Engineer: The target is flavodoxin: MKKVVIVSGTVFGTSEEVAYAAEEMLQAQGIDVEYNNRVTYQQLAASEAEVLLVVTSTTGMGELPGALNVLVHELQDMPPQWAIKQGAIIALGDASYGETFCAGGEQVREMFAELGITELQPMLRLDGSATVTPELDAVPWIEQLISLLQA

The starting minibinder is: SRLLHMIKRLYEELKWLLEENPGHQDHIVIVMLRIQEAFGGELEQKYVDMIERLKKKKENGIPLSEQDMKDAIDFSEYIKKKIAQQ

A model of the two together, with the target as the first chain:
């Protein structure tokens, strides 16, 4: 069974809500999962996880939220020697922002490509201007992810 | 509590939208609906009725009026006070 680590980036907390929902669903299926919303580069680089799930919003300026932005740059600058070879992305945005919609998730996908992390499935894009229950809207995508992890 | 923490974050998001991005009307209505759901029926009926009216405008593509935006601001102040009472 592959171990999953969840990392999140949030401006107002919605990404944390979705990450908690993902953690709960994975745990319910017996998957070894750890979510640390304050993970440091050193902690992540030392992780025994084989799968990295990133749940992130985008700032109004098209950037990753604060601490996650720093972490992603550290990973790009200092690629760790670790077991993580696969990943997945849930991106939150606001479609009314136009060209910066889910740009944070796109930056994580670029990092995955640079680090040789293969996406298990296409990135999920959630629109904060359209959904009252983003954690419920994510459920079918997370179910597919679980299916892929158990295959 | 996690519920109170979520409500505080939703309030901060609503405040930011109203002060800095008032043109994002669909997002404003969505955040108001999320706050209402988090309170689970504890909101005064006049705010519940106002939110339902704005929800219907969003569903039908009708822009919010100046009065609707004032009502959203009043709701924001109401939520601020409810949070302070916790």

Analyst: Every structure and binding outcome here comes from computation, not measurement.

Engineer: The first round swaps E13R in the binder's first helix. The start has no reliable pose, so E13's contacts are unknown. True or false: the swap changes predicted binding very little.

Analyst: False; it deteriorates. The variant also lacks a reliable pose, so contacts cannot explain why. E13 stays.

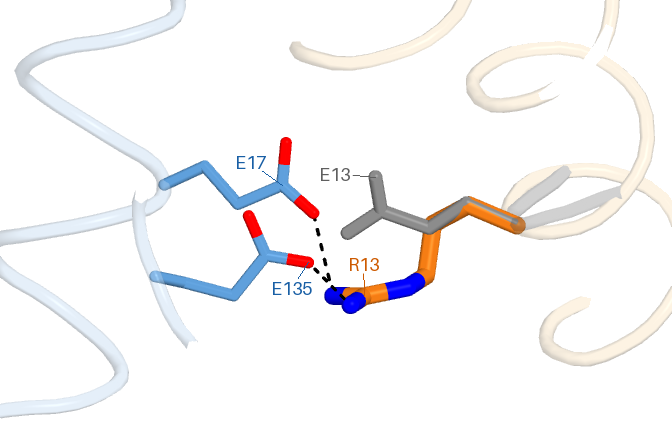
Binder swap E13R near target E17 and E135, with the old binder overlaid on the new pose, the old side chain gray, the new orange and target residues blue. Throughout, dashed lines are the polar contacts of just the one model drawn; only those that persist from model to model count as bonds in the text.

Engineer: Binder L33, in helix 2, has no known contacts either. Does L33R make the binder less effective?

Analyst: Yes, it is predicted to bind less well. Again no trustworthy pose offers a reason, and the start remains the best design so far.

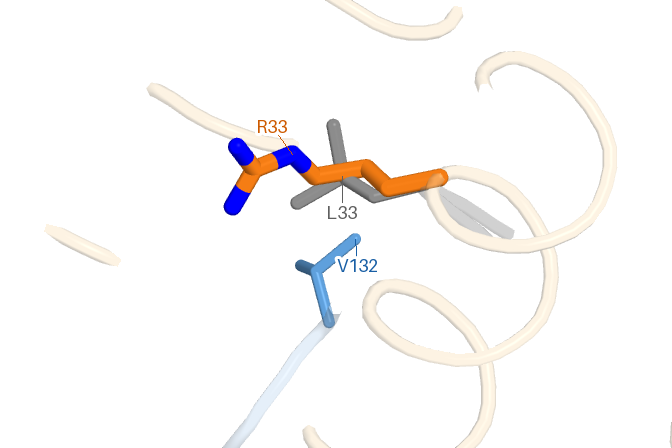
Binder swap L33R near target V132.

Engineer: What does H27R, at another helix 2 position with unknown contacts, do to affinity?

Analyst: It raises predicted affinity greatly, and we keep it. The binder now has a credible pose, with R27 lying against target G128 and hydrogen bonding to its backbone. Arginine's reach probably lets it anchor to this loop.

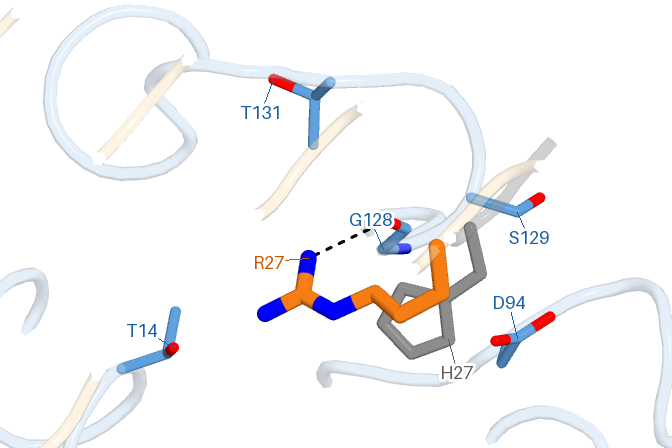
Binder swap H27R near target T14, D94 and G128.

Engineer: Binder E12, in helix 1, rests against target F12. Does binding survive E12W intact?

Analyst: No, predicted binding weakens sharply, and the pose becomes uncertain. Tryptophan may be too bulky beside that loop. E12 stays.

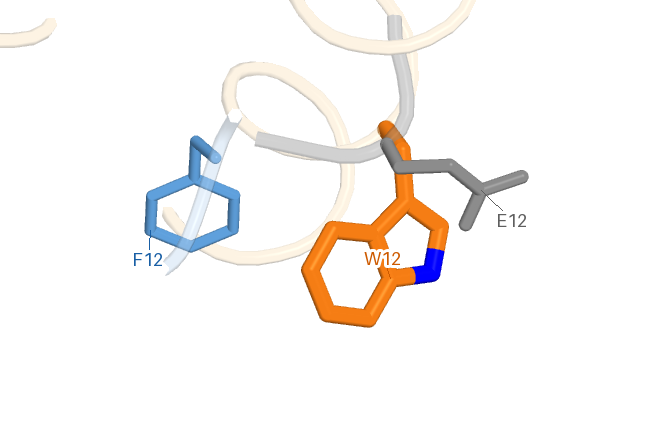
Binder swap E12W near target F12.

Engineer: R27A replaces the binder arginine bonded to target G128. True or false: binding changes very little against the best design so far.

Analyst: False; modelled binding deteriorates badly, leaving no dependable pose. Alanine's side chain cannot donate a hydrogen bond, which supports R27 being an anchor. We retain it.

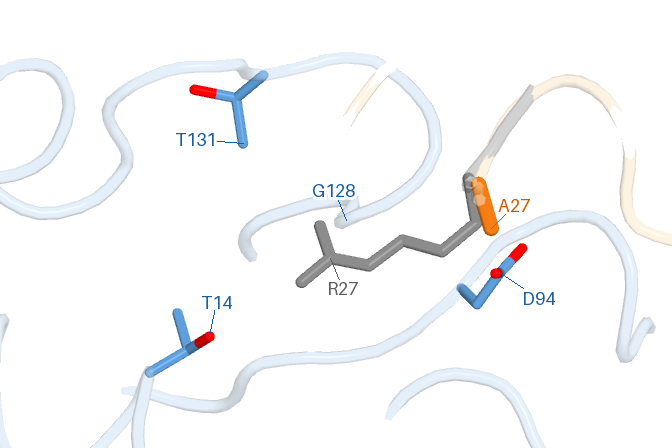
Binder swap R27A, overlaid on the earlier pose, near target T14, D94 and G128.

Engineer: Binder R2, in helix 1, forms a salt bridge with target E17 and leans on Y20. Does R2F make the binder less effective?

Analyst: Yes, far less in the predictions, with no clear pose. Phenylalanine could sit against a tyrosine but cannot pair with glutamate, so the lost charge is a likely cause. R2 stays.

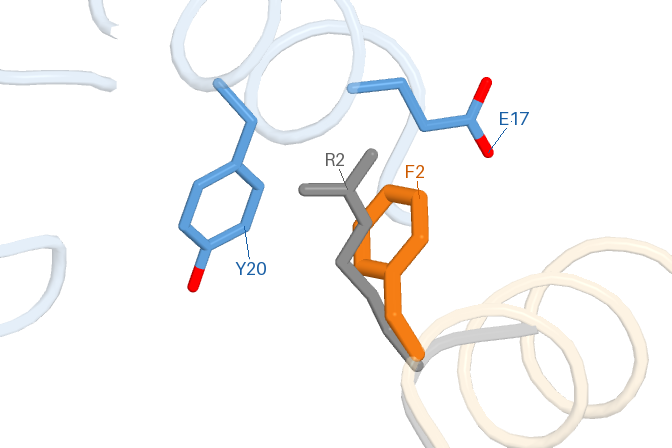
Binder swap R2F near target E17 and Y20.

Engineer: Binder L33 now sits against target V132. What does L33M do to affinity?

Analyst: It reduces predicted affinity, so leucine stays. Methionine still meets V132, leaving the drop unexplained by contacts, though its more flexible chain may cost more to hold still.

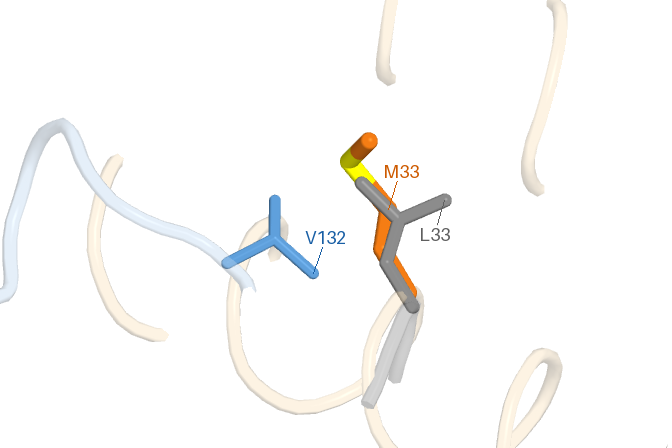
Binder swap L33M near target V132.

Engineer: H24, in a binder loop, hydrogen bonds to target S96 and touches Y97. Does binding survive H24N intact?

Analyst: Yes, predicted binding is about the same. N24 hydrogen bonds to target D94 and S96, while the Y97 contact disappears, as does binder D26's contact with target S129. The gain and losses may cancel. We continue with H24.

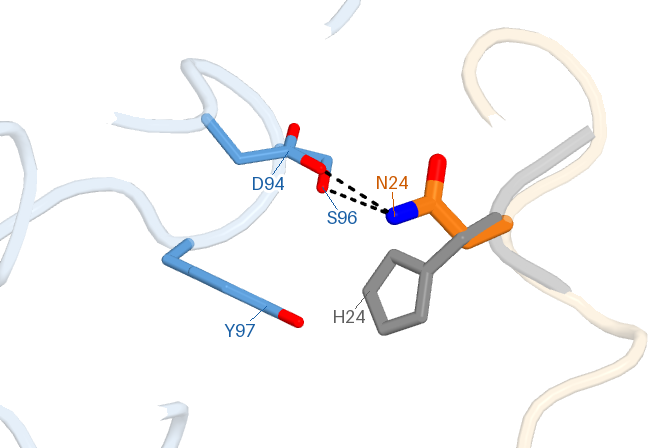
Binder swap H24N near target D94, S96 and Y97.

Engineer: E12H replaces the binder glutamate lying against target F12. True or false: binding changes very little.

Analyst: False; computed binding deteriorates steeply, and the binder cannot be placed reliably. Histidine is smaller than tryptophan, so bulk alone seems an incomplete explanation. Both swaps remove a negative charge and introduce a rigid ring, and either could matter. E12 stays.

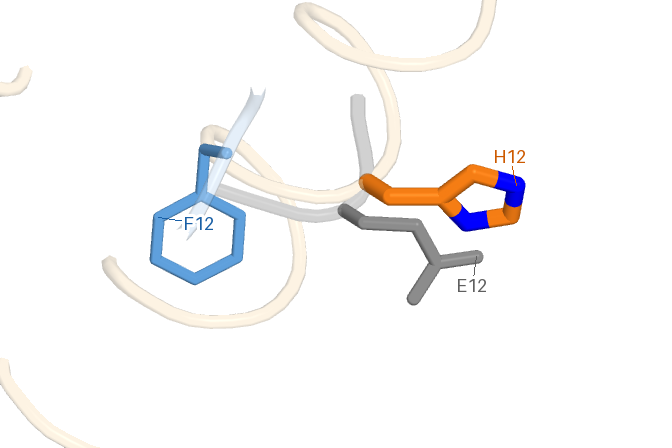
Binder swap E12H near target F12.

Engineer: Binder R9, in helix 1, contacts target F12 and G13 and forms a salt bridge with E16. Does R9N make the binder less effective?

Analyst: No, it is predicted to be more effective, and becomes the best design so far. N9 touches only F12. Binder R2 also loses its bridge to target E17, and binder R27 its close fit against target G128. These losses don't explain the gain; perhaps a shorter side chain fits more easily beside F12.

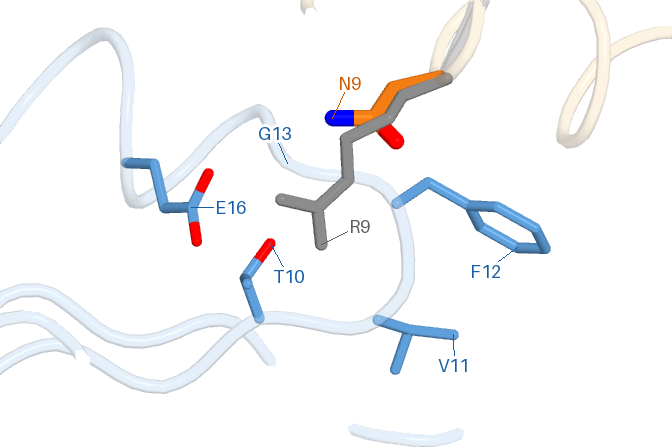
Binder swap R9N near target F12, G13 and E16.

Engineer: Binder R34, in helix 2, hydrogen bonds to the backbone of target V132, lies against V132 and P134, and pairs with E135. What does R34W do to affinity?

Analyst: It greatly reduces expected affinity, and no convincing pose remains. Tryptophan probably cannot replace a flexible chain whose charged tip serves both a backbone oxygen and an acid. R34 stays.

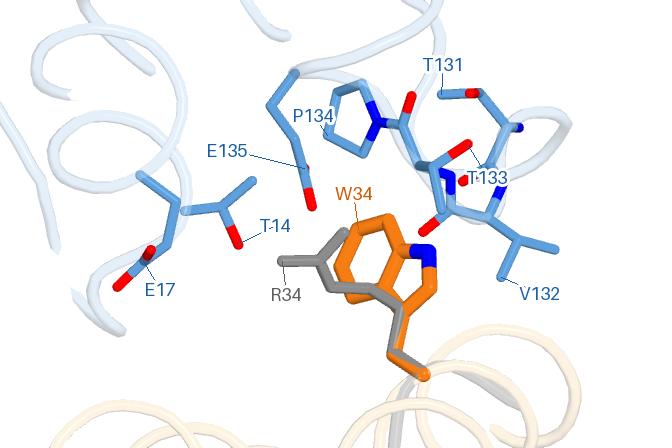
Binder swap R34W, overlaid on the earlier pose, near target V132, P134 and E135.

Engineer: N21, in a binder loop, makes no consistent target contact. Does binding survive N21D intact?

Analyst: Yes, and predicted binding improves, so we keep it. D21 hydrogen bonds to target Y97, and binder H24 gains hydrogen bonds to target D94 and Y97. A carboxylate is a good acceptor for tyrosine's hydroxyl, and that link may steady the binder loop.

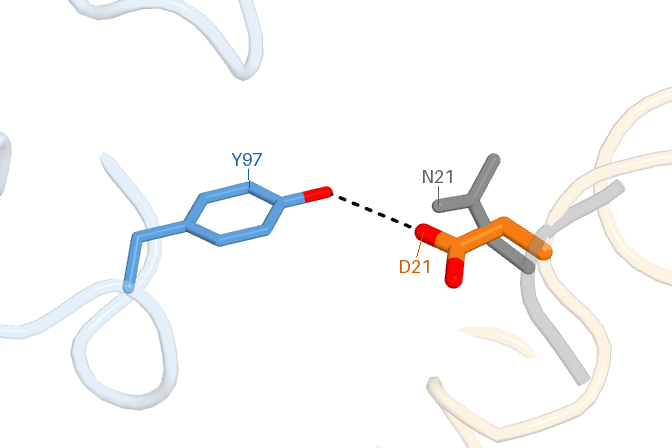
Binder swap N21D near target Y97.

Engineer: Binder R2 still touches target Y20 and now pairs with E24. True or false: R2L changes binding very little.

Analyst: False; predicted binding deteriorates severely. Leucine keeps the Y20 contact but loses the salt bridge. Binder D21 also loses its bond to target Y97, although binder R34 gains a bridge to target E17. As with phenylalanine, a nonpolar side chain seems insufficient beside this acidic helix. R2 stays.

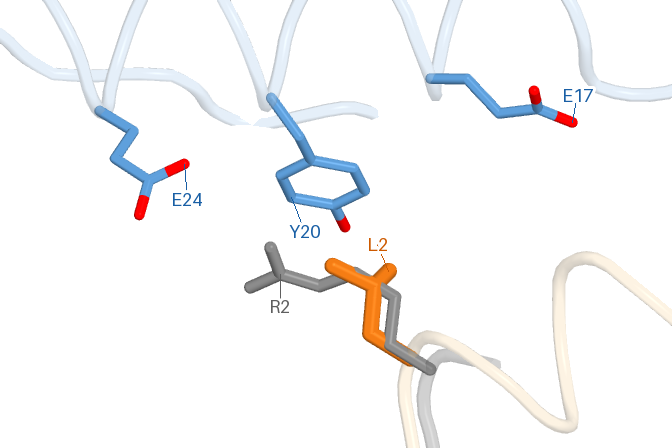
Binder swap R2L near target E17, Y20 and E24.

Engineer: Binder I30, in helix 2, lies along target S129, A130, T131 and V132. Does I30V make the binder less effective?

Analyst: No, it is predicted to be about equally effective. Valine touches only S129, suggesting that isoleucine's extra reach adds little. We continue with I30.

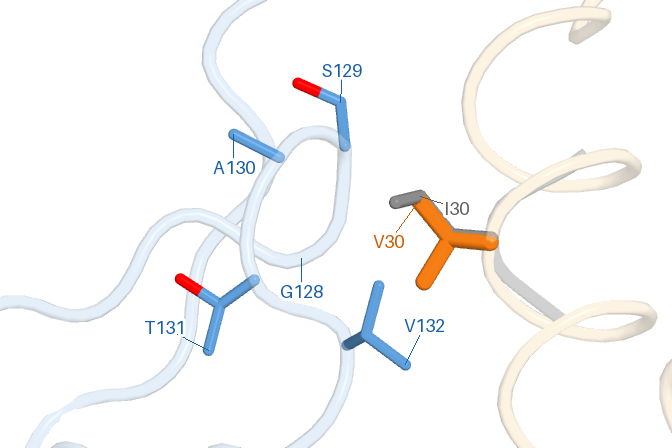
Binder swap I30V near target S129, A130, T131 and V132.

Engineer: Binder E37, also in helix 2, has no lasting target contact. What does E37L do to affinity?

Analyst: It raises predicted affinity, and is carried forward. Leucine only grazes target V132 and T133, so removing a negative charge near an acidic surface may matter more than the new contact.

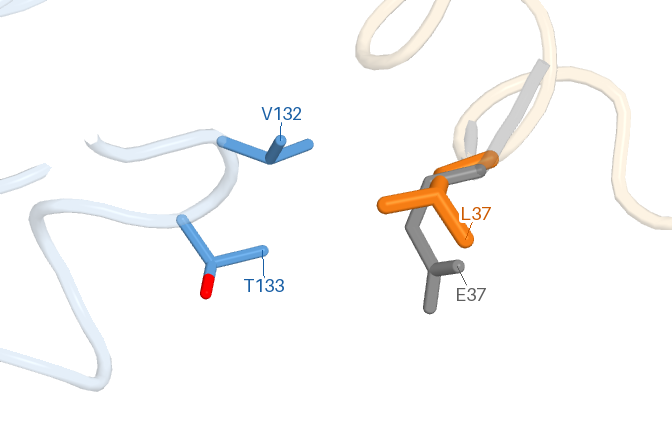
Binder swap E37L near target V132 and T133.

Engineer: Binder D21 hydrogen bonds to target Y97. Does binding survive D21H intact?

Analyst: No, modelled binding weakens. H21 finds no steady partner, and binder H24 loses its contacts with target D94 and its hydrogen bond to Y97. Binder R27 gains a salt bridge to target D94, and binder R34 a hydrogen bond to target T14, but these apparently don't replace the loop's network. D21 stays.

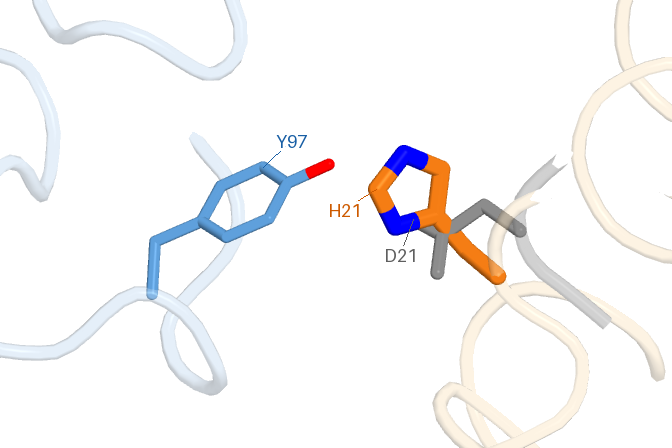
Binder swap D21H near target Y97.

Engineer: Which design is best overall?

Analyst: The one carrying H27R, R9N, N21D and E37L. It has a confidently modelled interface and is predicted to bind far better than the start: SRLLHMIKNLYEELKWLLEEDPGHQDRIVIVMLRIQLAFGGELEQKYVDMIERLKKKKENGIPLSEQDMKDAIDFSEYIKKKIAQQ

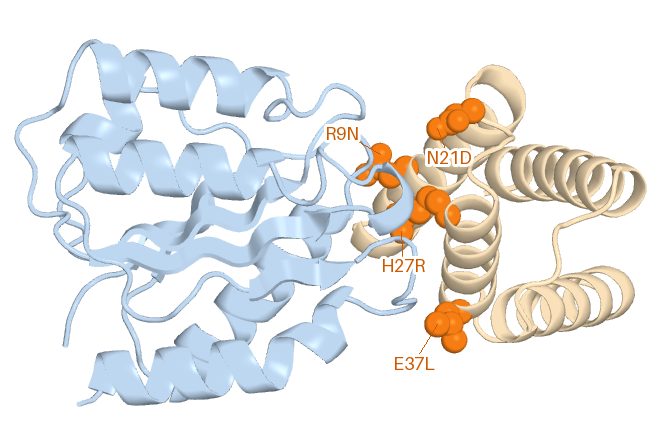
The final complex, with the target pale blue, the binder pale orange and the side chains changed by R9N, N21D, H27R and E37L as orange spheres.

Engineer: What does this target want from a binder?

Analyst: The predictions favor arginines at binder positions 2, 27 and 34. R2 meets target Y20 and E24, R27 hydrogen bonds to target T14 and the G128 backbone, and R34 engages target V132, P134 and E135. In the binder loop, they favor aspartate at 21 for target Y97, and histidine or asparagine at 24 for target D94 and S96.

Target F12 is surrounded by binder N9, E12, E13 and W16. There, asparagine is preferred to arginine at 9, and glutamate to the alternatives tried at 12 and 13; W16 is untested. Along the target loop from S129 to T133, the predictions favor aliphatic binder residues: isoleucine or valine at 30, and leucine at 33 and 37.

They disfavor nonpolar replacements for the three arginines, tryptophan or histidine at 12, arginine at 13, histidine at 21, and arginine or methionine at 33.